Researcher: The binder covers a surface of CbiX, a cobalamin biosynthesis protein from an unclassified Acidiferrobacter, where nonpolar helix faces meet loops carrying serine, histidine and arginine.

The target sequence is MSPDARRARRVPRGIVTGGEGHLLVAHGSSDTRWRAPFEELARRLACRHPACPVVLSYLERAAPDVPRALSDLYHRGCRQIRVSPLFLSHGRHLQHDLPDLLADARRRHPDLIIVCAPALGERQDFLAALLAVLA

The starting binder, an 83-residue helical miniprotein, is NDEEIEELKEDEIELKQLIEERIEMMDDLQSGYKKKLKKMKEEGSSEEEIKENTMFYRLVFSIILQEKEVLVDKLEKVEKKLQ

Predicted structure:
Amino acid sequence: MSPDARRARRVPRGIVTGGEGHLLVAHGSSDTRWRAPFEELARRLACRHPACPVVLSYLERAAPDVPRALSDLYHRGCRQIRVSPLFLSHGRHLQHDLPDLLADARRRHPDLIIVCAPALGERQDFLAALLAVLA
Amino acid sequence: NDEEIEELKEDEIELKQLIEERIEMMDDLQSGYKKKLKKMKEEGSSEEEIKENTMFYRLVFSIILQEKEVLVDKLEKVEKKLQ
């Protein structure tokens, strides 16, 4: 017989929620036609979650870059940022600076919580959808 | 030097293969899209469902194209150094 029935847990009152933001990161392209699907994704996410600002950013060849987008979200009041890397592949020829850019943002803003999601190519739900298309 | 040139030649071969893989992936995606669209129309899918599916294909295609662009830029730099 356990005496622990009294152990219902309360959410700690001291949890401070800042605004939440969502950062999308694509590689970028000099051809603006190939940015439109990312812009539509950002628009749909913003519509689905109106209280959560969504910013689309690029590593190269398009604005805004990642540091500018992170700064923008921070100055809009976001203290929790979810980062979604829109990448399929890894490899030494496709390596990018995103980890370093996020580390720099954490150093610049110690009160900022950044949670980086797995790249699309690492997500089982995304790979299942892609496989269904290619089959 | 000879070591540097050999590394560049290895990079060139690898980059060409990675680019060819992206081209094949984009071709496969386009073929899959055409097949799925035909099936959705045969099944009476709504315009909204078709629009959602088209957005998915365009997004994936754009990601692969951007990866290919990075690889092509790197290949051009490697080939310039080998000339």
């Amino acid at each position: 017989m356990s005496p622990d029935a009294r152990r219902a847990r309360r959410v700690p009152r001291g949890i401070v929620t800042g605004g939440e933001g969502h950062l999308l990161v694509a590689h970028g392209s000099s051809d603006t036609r190939w940015r439109a699907p990312f812009e539509e994704l950002a628009r749909r996410l913003a519509c689905r979650h109106p209280a959560c600002p969504v910013v689309l950013s690029y590593l190269e060849r398009a604005a805004p870059d990642v540091p500018r987008a992170l700064s923008d979200l921070y100055h809009r009041g976001c203290r929790q940022i979810r980062v979604s890397p829109l990448f399929l592949s890894h490899g030494r020829h496709l390596q990018h600076d995103l980890p370093d850019l996020l580390a720099d943002a954490r150093r610049r803003h110690p009160d900022l919580i950044i949670v980086c999601a797995p790249a699309l190519g690492e997500r089982q739900d995304f790979l299942a959808a892609l496989l269904a298309v290619l089959a | 030097n000879d070591e540097e040139i050999e590394e560049l030649k290895e990079d060139e071969i690898e980059l060409k293969q990675l680019i060819e893989e992206r081209i094949e992936m984009m071709d496969d995606l386009q073929s899959g899209y055409k097949k799925k669209l035909k099936k959705m129309k045969e099944e009476g899918s709504s315009e909204e469902e078709i629009k959602e599916n088209t957005m998915f294909y365009r997004l994936v295609f754009s990601i692969i194209l951007q990866e290919k662009e990075v690889l092509v830029d790197k290949l051009e730099k490697v080939e310039k150094k080998l000339q």

Modeller: All the structures and outcomes here are predictions, and none has been tested by experiment. The binder's second helix lies across the target's W34, F38 and L88, while its first helix meets the target's R92 and H93. Each candidate is compared with the baseline, the best design so far.

Researcher: Take L to I at position 15, L to Y at 29 and F to I at 61. Binder L15 rests on target H93, L29 grazes target L130 and L134, and F61 lies against target W34. Do these substitutions hurt binding?

Modeller: No, predicted binding is essentially unchanged. I15 still meets target H93, Y29 reaches target L130, V133 and L134, and I61 lets go of target W34. Gain and loss may cancel. The baseline stays.

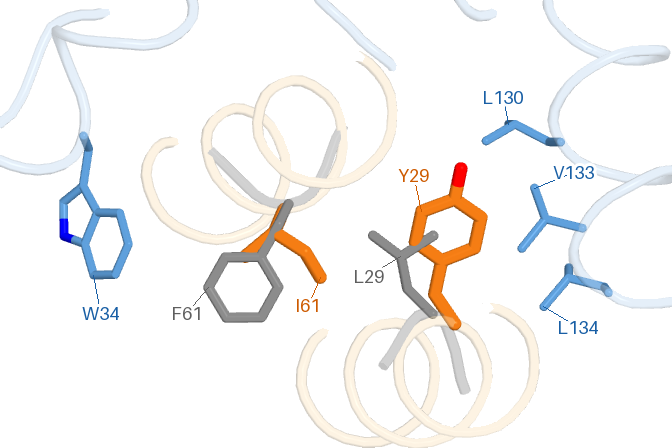
L to Y at 29 and F to I at 61 near target W34, L130, V133 and L134, with old side chains gray, new ones orange and target residues blue. In every panel, a dashed line is a polar contact in that particular model; the description keeps to bonds found in a majority of the models.

Researcher: Try E to Q at 14, Q to F at 66 and E to Y at 67. E14 pairs with target R92 and H93. Q66 hydrogen-bonds to the target backbone at G28 and W34, and E67 does so at L88 and S89, also bonding to S89's side chain. Is this predicted to be the better binder?

Modeller: No, it is predicted to be far worse. Q14 loses its partners and F66 touches only target H27. Y67 keeps the backbone bonds but loses the S89 side chain. The combined loss of polar contacts is a plausible cause.

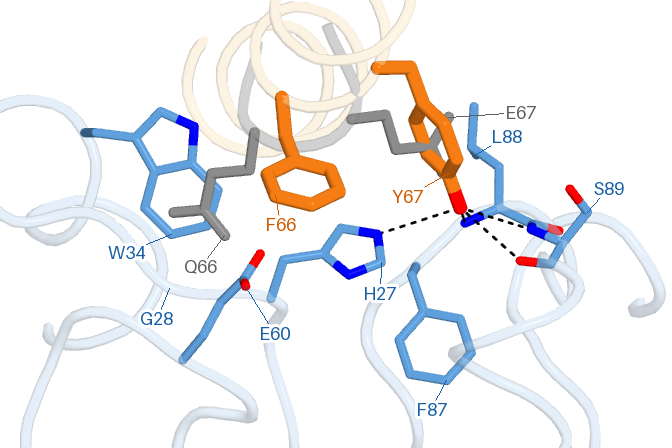
E to Y at 67 and Q to F at 66 near target H27, G28, L88 and S89.

Researcher: Consider E to P at 14, L to V at 29 and E to I at 67. The originals meet target R92 and H93, the fringe of L130 and L134, and the S89 loop, respectively. Beneficial, detrimental or neutral?

Modeller: Strongly detrimental in the prediction, with no reliable placement of the binder. Proline disrupts helices and an isoleucine side chain cannot hydrogen-bond, so either could contribute.

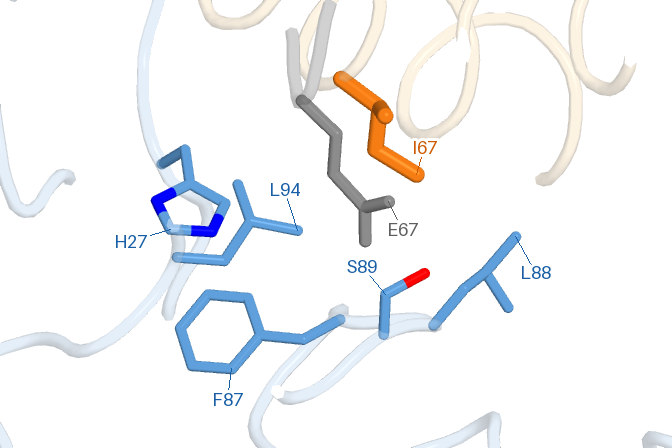
E to I at 67, laid onto the baseline's pose, near target L88, S89 and L94.

Researcher: How do D to P at 11, F to Y at 61 and Q to F at 66 alter the interaction? D11 forms a salt bridge with target R92, F61 touches target W34, and Q66 sits by target G28, S29 and F38.

Modeller: The predicted interaction is greatly diminished. Y61 keeps target W34, and F66 presses into the target from A26 to S29 and against F38, but P11 loses contact. Proline may distort the helix, or the ring at 66 may crowd its site.

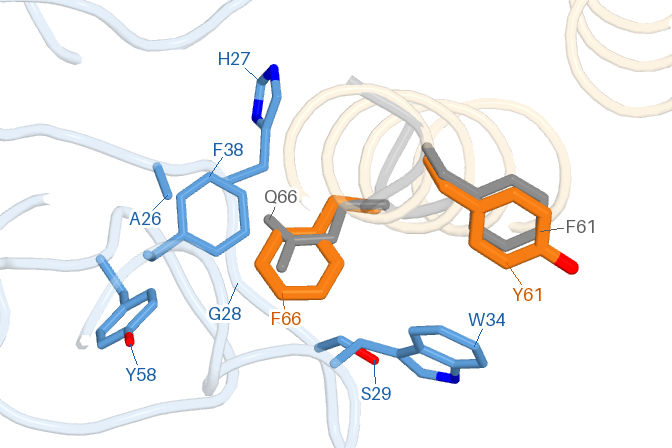
Q to F at 66 and F to Y at 61 near target H27, S29, W34 and F38.

Researcher: Verdict on E to K at 67 and K to N at 74? E67 bonds to the target's S89 loop, and K74 to the backbone of target H93.

Modeller: Predicted to be severely detrimental. N74 preserves its bond, whereas K67 leaves the loop for target H27. Backbone NH groups welcome a carboxylate, and lysine cannot accept their hydrogen bonds, which makes position 67 the likelier cause.

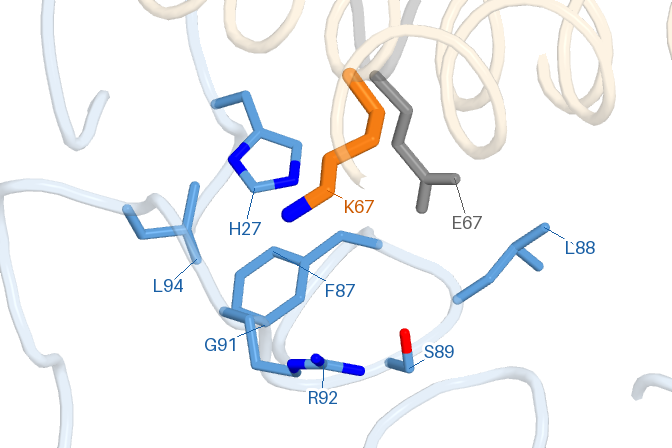
E to K at 67 near target H27, L88 and S89.

Researcher: Do L to N at 18 and E to Q at 69 hurt binding? L18 leans on target H93, while E69 bonds to target S29 and S30 and pairs with R61.

Modeller: No, they are predicted to help. Yet N18 only brushes target H93 and Q69 has no lasting contact. Binder E67 gains contact with target L88, and binder L71 with H93, so the helix may settle differently, but the contacts do not clearly explain the gain. Both substitutions enter the baseline.

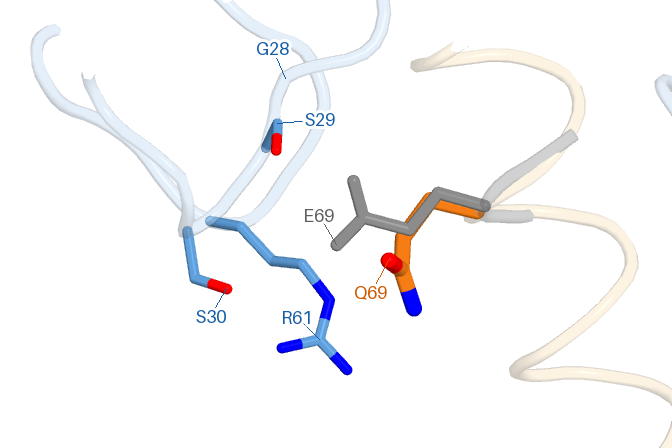
E to Q at 69 near target S29, S30 and R61.

Researcher: Now D to T at 11, E to F at 14 and L to F at 15. All touch target H93, and the acids pair with target R92. Is this the better binder?

Modeller: No, it is predicted to be worse. Both rings lie against target H93, but T11 disengages. Leaving target R92 without an acidic partner probably costs more than the rings return.

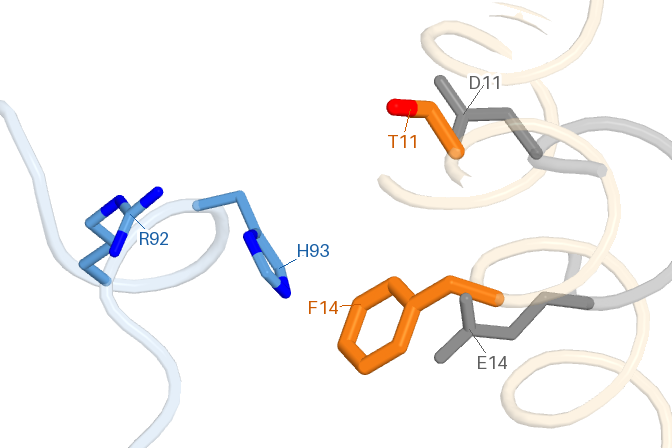
E to F at 14 and D to T at 11 near target R92 and H93.

Researcher: Choose a label for E to R at 12 with M to F at 55. E12 has no regular partner, and M55 lies on target E40, L41 and R44.

Modeller: Neutral, by prediction. R12 stays clear of the target, and F55 adds target P37. That helix face seems to accept either nonpolar side chain. Neither substitution is kept.

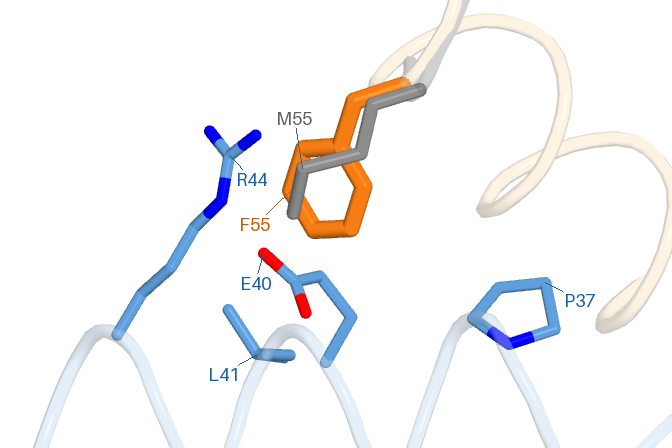
M to F at 55 near target P37, E40, L41 and R44.

Researcher: What do K to L at 51, L to W at 65 and E to K at 67 do to the interaction? K51 sits near the like-charged target R44, L65 touches target W34, and E67 holds the target's S89 loop.

Modeller: They sharply diminish it in the model. L51 removes the like charge and W65 keeps target W34, but K67 again trades the loop for target H27. Those lost hydrogen bonds probably dominate.

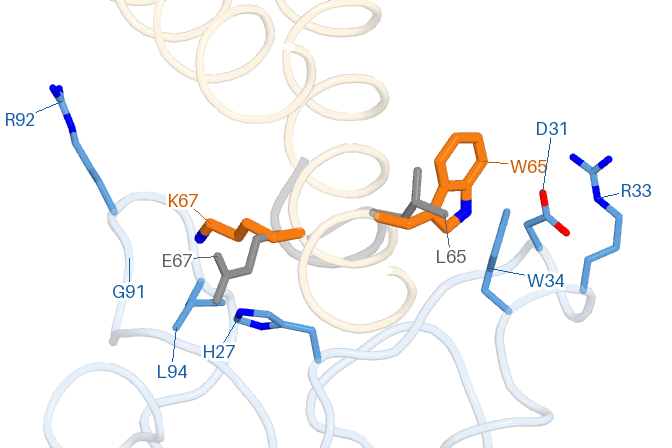
E to K at 67 and L to W at 65 near target H27 and W34.

Researcher: Verdict on L to K at 15, Y to F at 57 and E to D at 67? They currently contact target H93, V133 and the S89 loop, respectively, with Y57 bonding to V133's backbone.

Modeller: Heavily detrimental as modelled, and no dependable pose emerges. Aspartate keeps the charge but may be too short to reach the loop. The lost hydroxyl at 57 or the new lysine near target R92 could also matter.

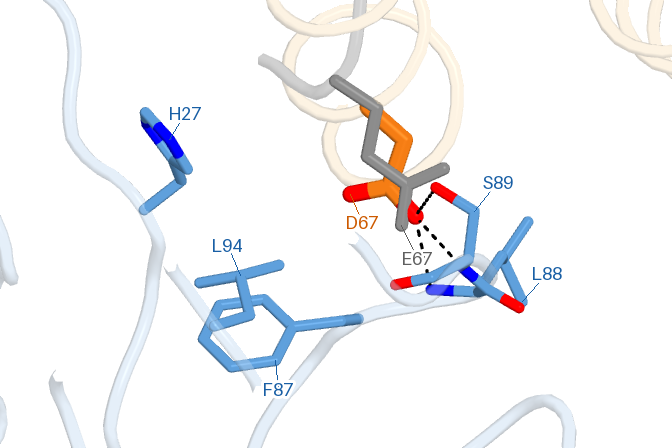
E to D at 67 near target L88, S89 and L94.

Researcher: Do N to A at 53 and E to V at 67 hurt binding? N53 skims target V133, and E67 bonds to target L88 and S89.

Modeller: Yes, predicted binding falls steeply. A53 makes no lasting contact, and V67 retains only target L94. Since N53 touched so little, the missing loop bonds are the likely explanation.

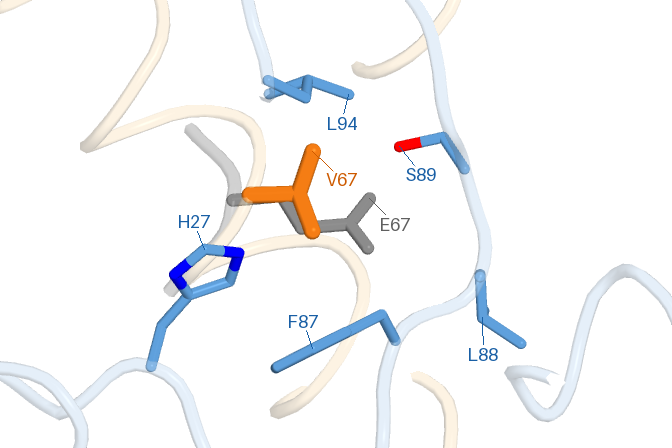
E to V at 67 near target L88, S89 and L94.

Researcher: Take N to L at 53, M to F at 55 and Q to I at 66. N53 skims target V133, M55 covers target E40, L41 and R44, and Q66 now bonds to the target backbone at H27 and G28. Is this the better binder?

Modeller: Yes, it is predicted to be better, and all three enter the baseline. L53 remains peripheral, F55 adds target P37, and I66 nestles against target H27, S29, W34 and F38. F55 appeared in a neutral candidate earlier, so I66 may be responsible, offering nonpolar contact with less bulk than phenylalanine. It is not tested alone, though.

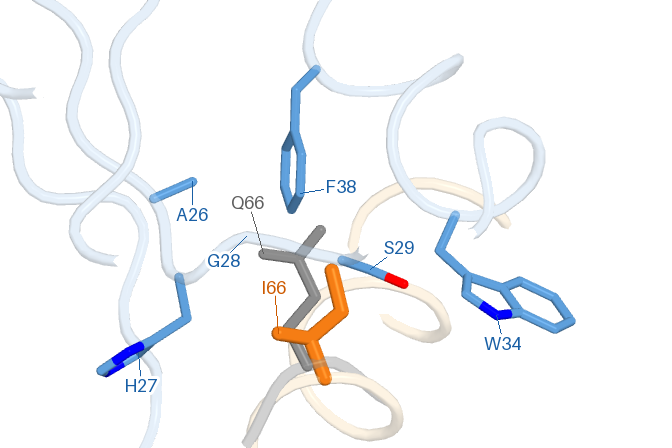
Q to I at 66 near target H27, S29, W34 and F38.

Researcher: Which label fits L to F at 59 with V to L at 70? L59 touches target P37 and F38, and V70 touches target H27 and L94.

Modeller: Neutral is the prediction. F59 extends to target L41, L86 and L120, and L70 to target E60 and R61. There appears to be room, but filling it earns no place in the baseline.

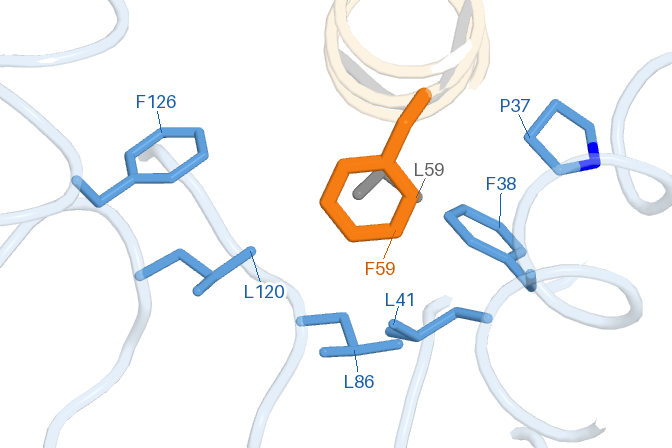
L to F at 59 near target F38, L41, L86 and L120.

Researcher: How do E to Q at 7, I to A at 63 and V to L at 70 alter the interaction? E7 is unengaged, I63 meets target F38, L86, F87 and L88, and V70 meets target H27 and L94.

Modeller: They leave the predicted interaction about the same. Q7 grazes target R92, A63 keeps only target F38 and L88, and L70 adds target E60. The larger leucine might offset the smaller alanine.

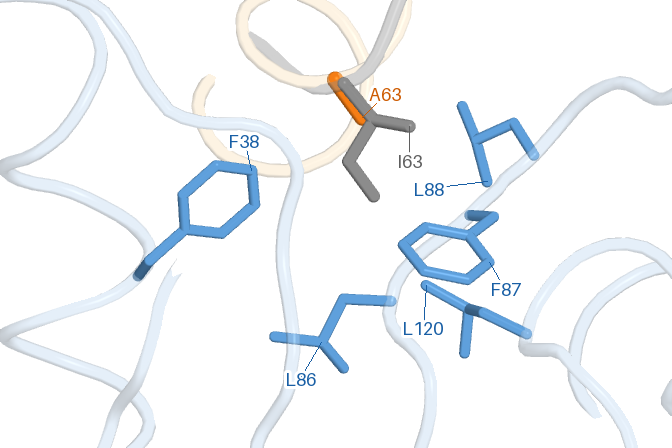
I to A at 63 near target F38, L86, F87 and L88.

Researcher: Verdict on just I to A at 63 and V to L at 70, starting from those same contacts?

Modeller: Predicted neutral, with A63 and L70 touching the same target residues as in that candidate. Position 7 therefore seems to matter little. The baseline stands.

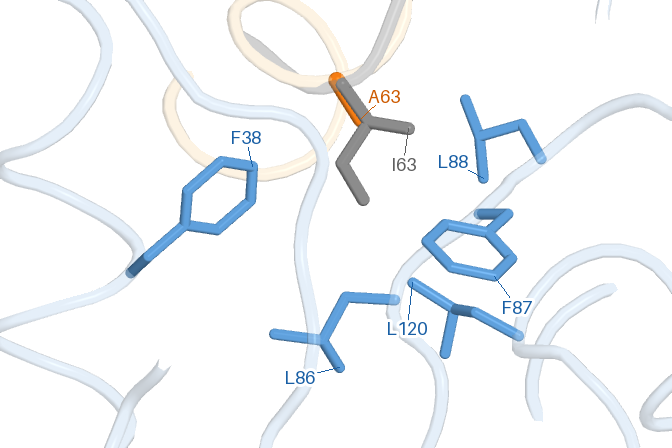
I to A at 63 beside target F38, L88 and L120.

Researcher: Do M to G at 26 and M to L at 40 hurt binding? Neither methionine holds on to the target.

Modeller: No, computed binding is essentially unchanged. Neither replacement engages the target, which probably explains why even helix-weakening glycine is tolerated.

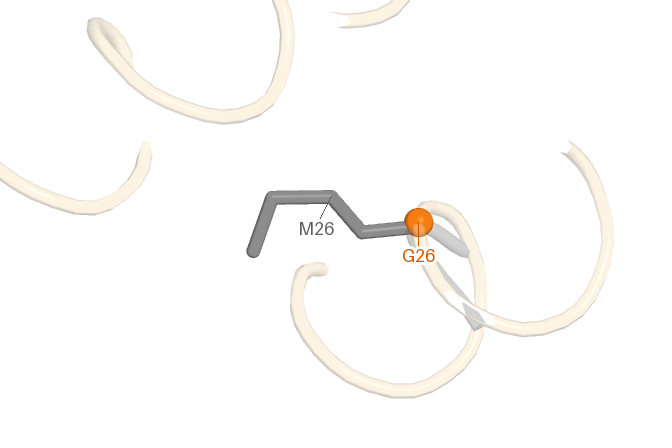
M to G at 26, with no target residue close enough to draw.

Researcher: Is D to F at 11 with V to I at 70 the better binder? D11 pairs with target R92 and touches H93, while V70 meets target H27 and L94.

Modeller: No, it is predicted to be comparable and is not adopted. I70 keeps the same neighbours, and F11 lies against target R92 and H93. Packing may substitute for this salt bridge while binder E14 still pairs with R92.

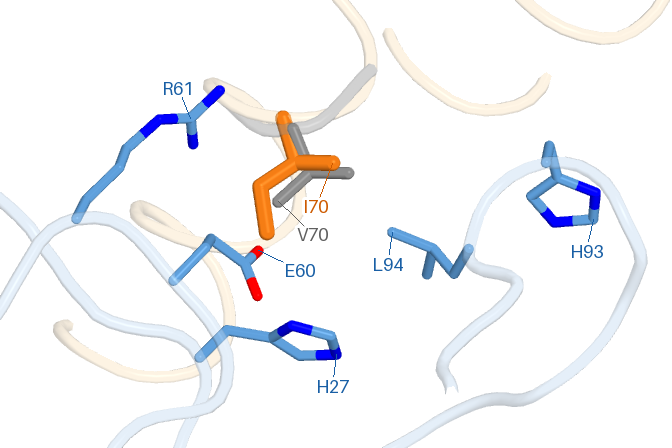
V to I at 70 near target H27 and L94.

Researcher: Choose a label for E to Q at 7, I to A at 63 and L to F at 71. E7 is free, I63 meets target F38 and L86 to L88, and L71 touches target H93 and L94.

Modeller: Detrimental in the prediction. Q7 grazes target R92, F71 keeps its neighbours, and A63 retains only target L88. The substitutions at 7 and 63 were tolerated alongside L70, so either the ring at 71 fits poorly or A63 needs that leucine's support.

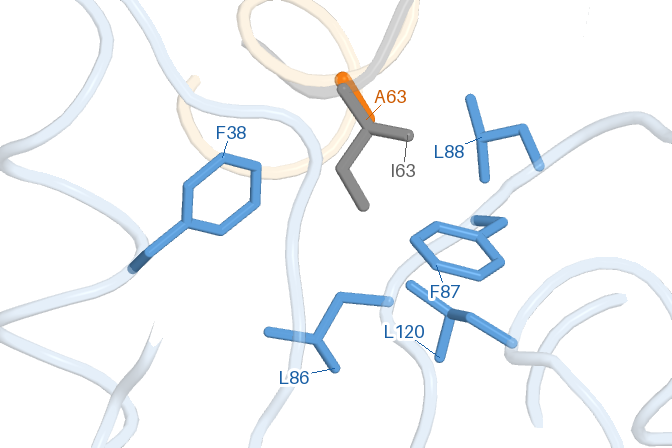
I to A at 63 near target F38, L86 and L88.

Researcher: Which design comes out best overall?

Modeller: The one carrying L to N at 18, N to L at 53, M to F at 55, Q to I at 66 and E to Q at 69. It is predicted to bind better than the start, with a confidently modelled interface.

Its sequence is NDEEIEELKEDEIELKQNIEERIEMMDDLQSGYKKKLKKMKEEGSSEEEIKELTFFYRLVFSIILIEKQVLVDKLEKVEKKLQ

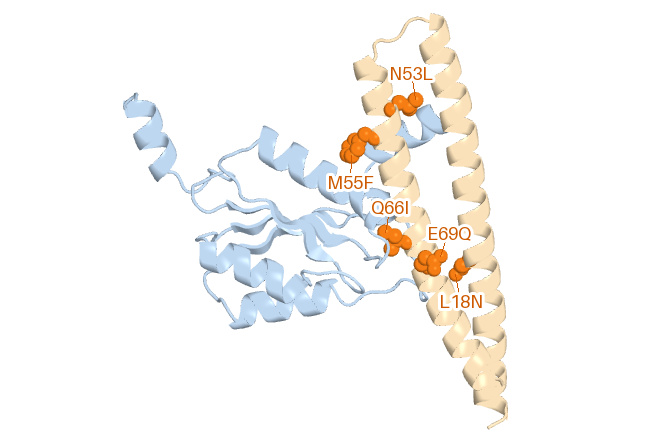
The final complex, with the target pale blue, the binder pale orange and side chains that differ from the start as orange spheres.

Researcher: What does this target want from a binder?

Modeller: The predictions most clearly favor glutamate at binder position 67, hydrogen-bonded to the target's L88 and S89. Every candidate replacing it fares far worse, even with aspartate, although each carries other substitutions too.

They also favor a nonpolar face at binder positions 55, 56, 59, 60, 63 and 66, covering the target's P37, F38, L41, L88 and F126. Isoleucine suits 66, and valine, leucine or isoleucine suits 70. At the edge, they favor keeping an acid, such as binder E14, beside target R92, and modest nonpolar side chains such as binder L71 against target H93 and L94.

The poorer candidates advise against proline at 11 or 14, phenylalanine at 66, removing both acids near target R92, and combining alanine at 63 with phenylalanine at 71. Extra contacts alone do not reliably improve predicted binding.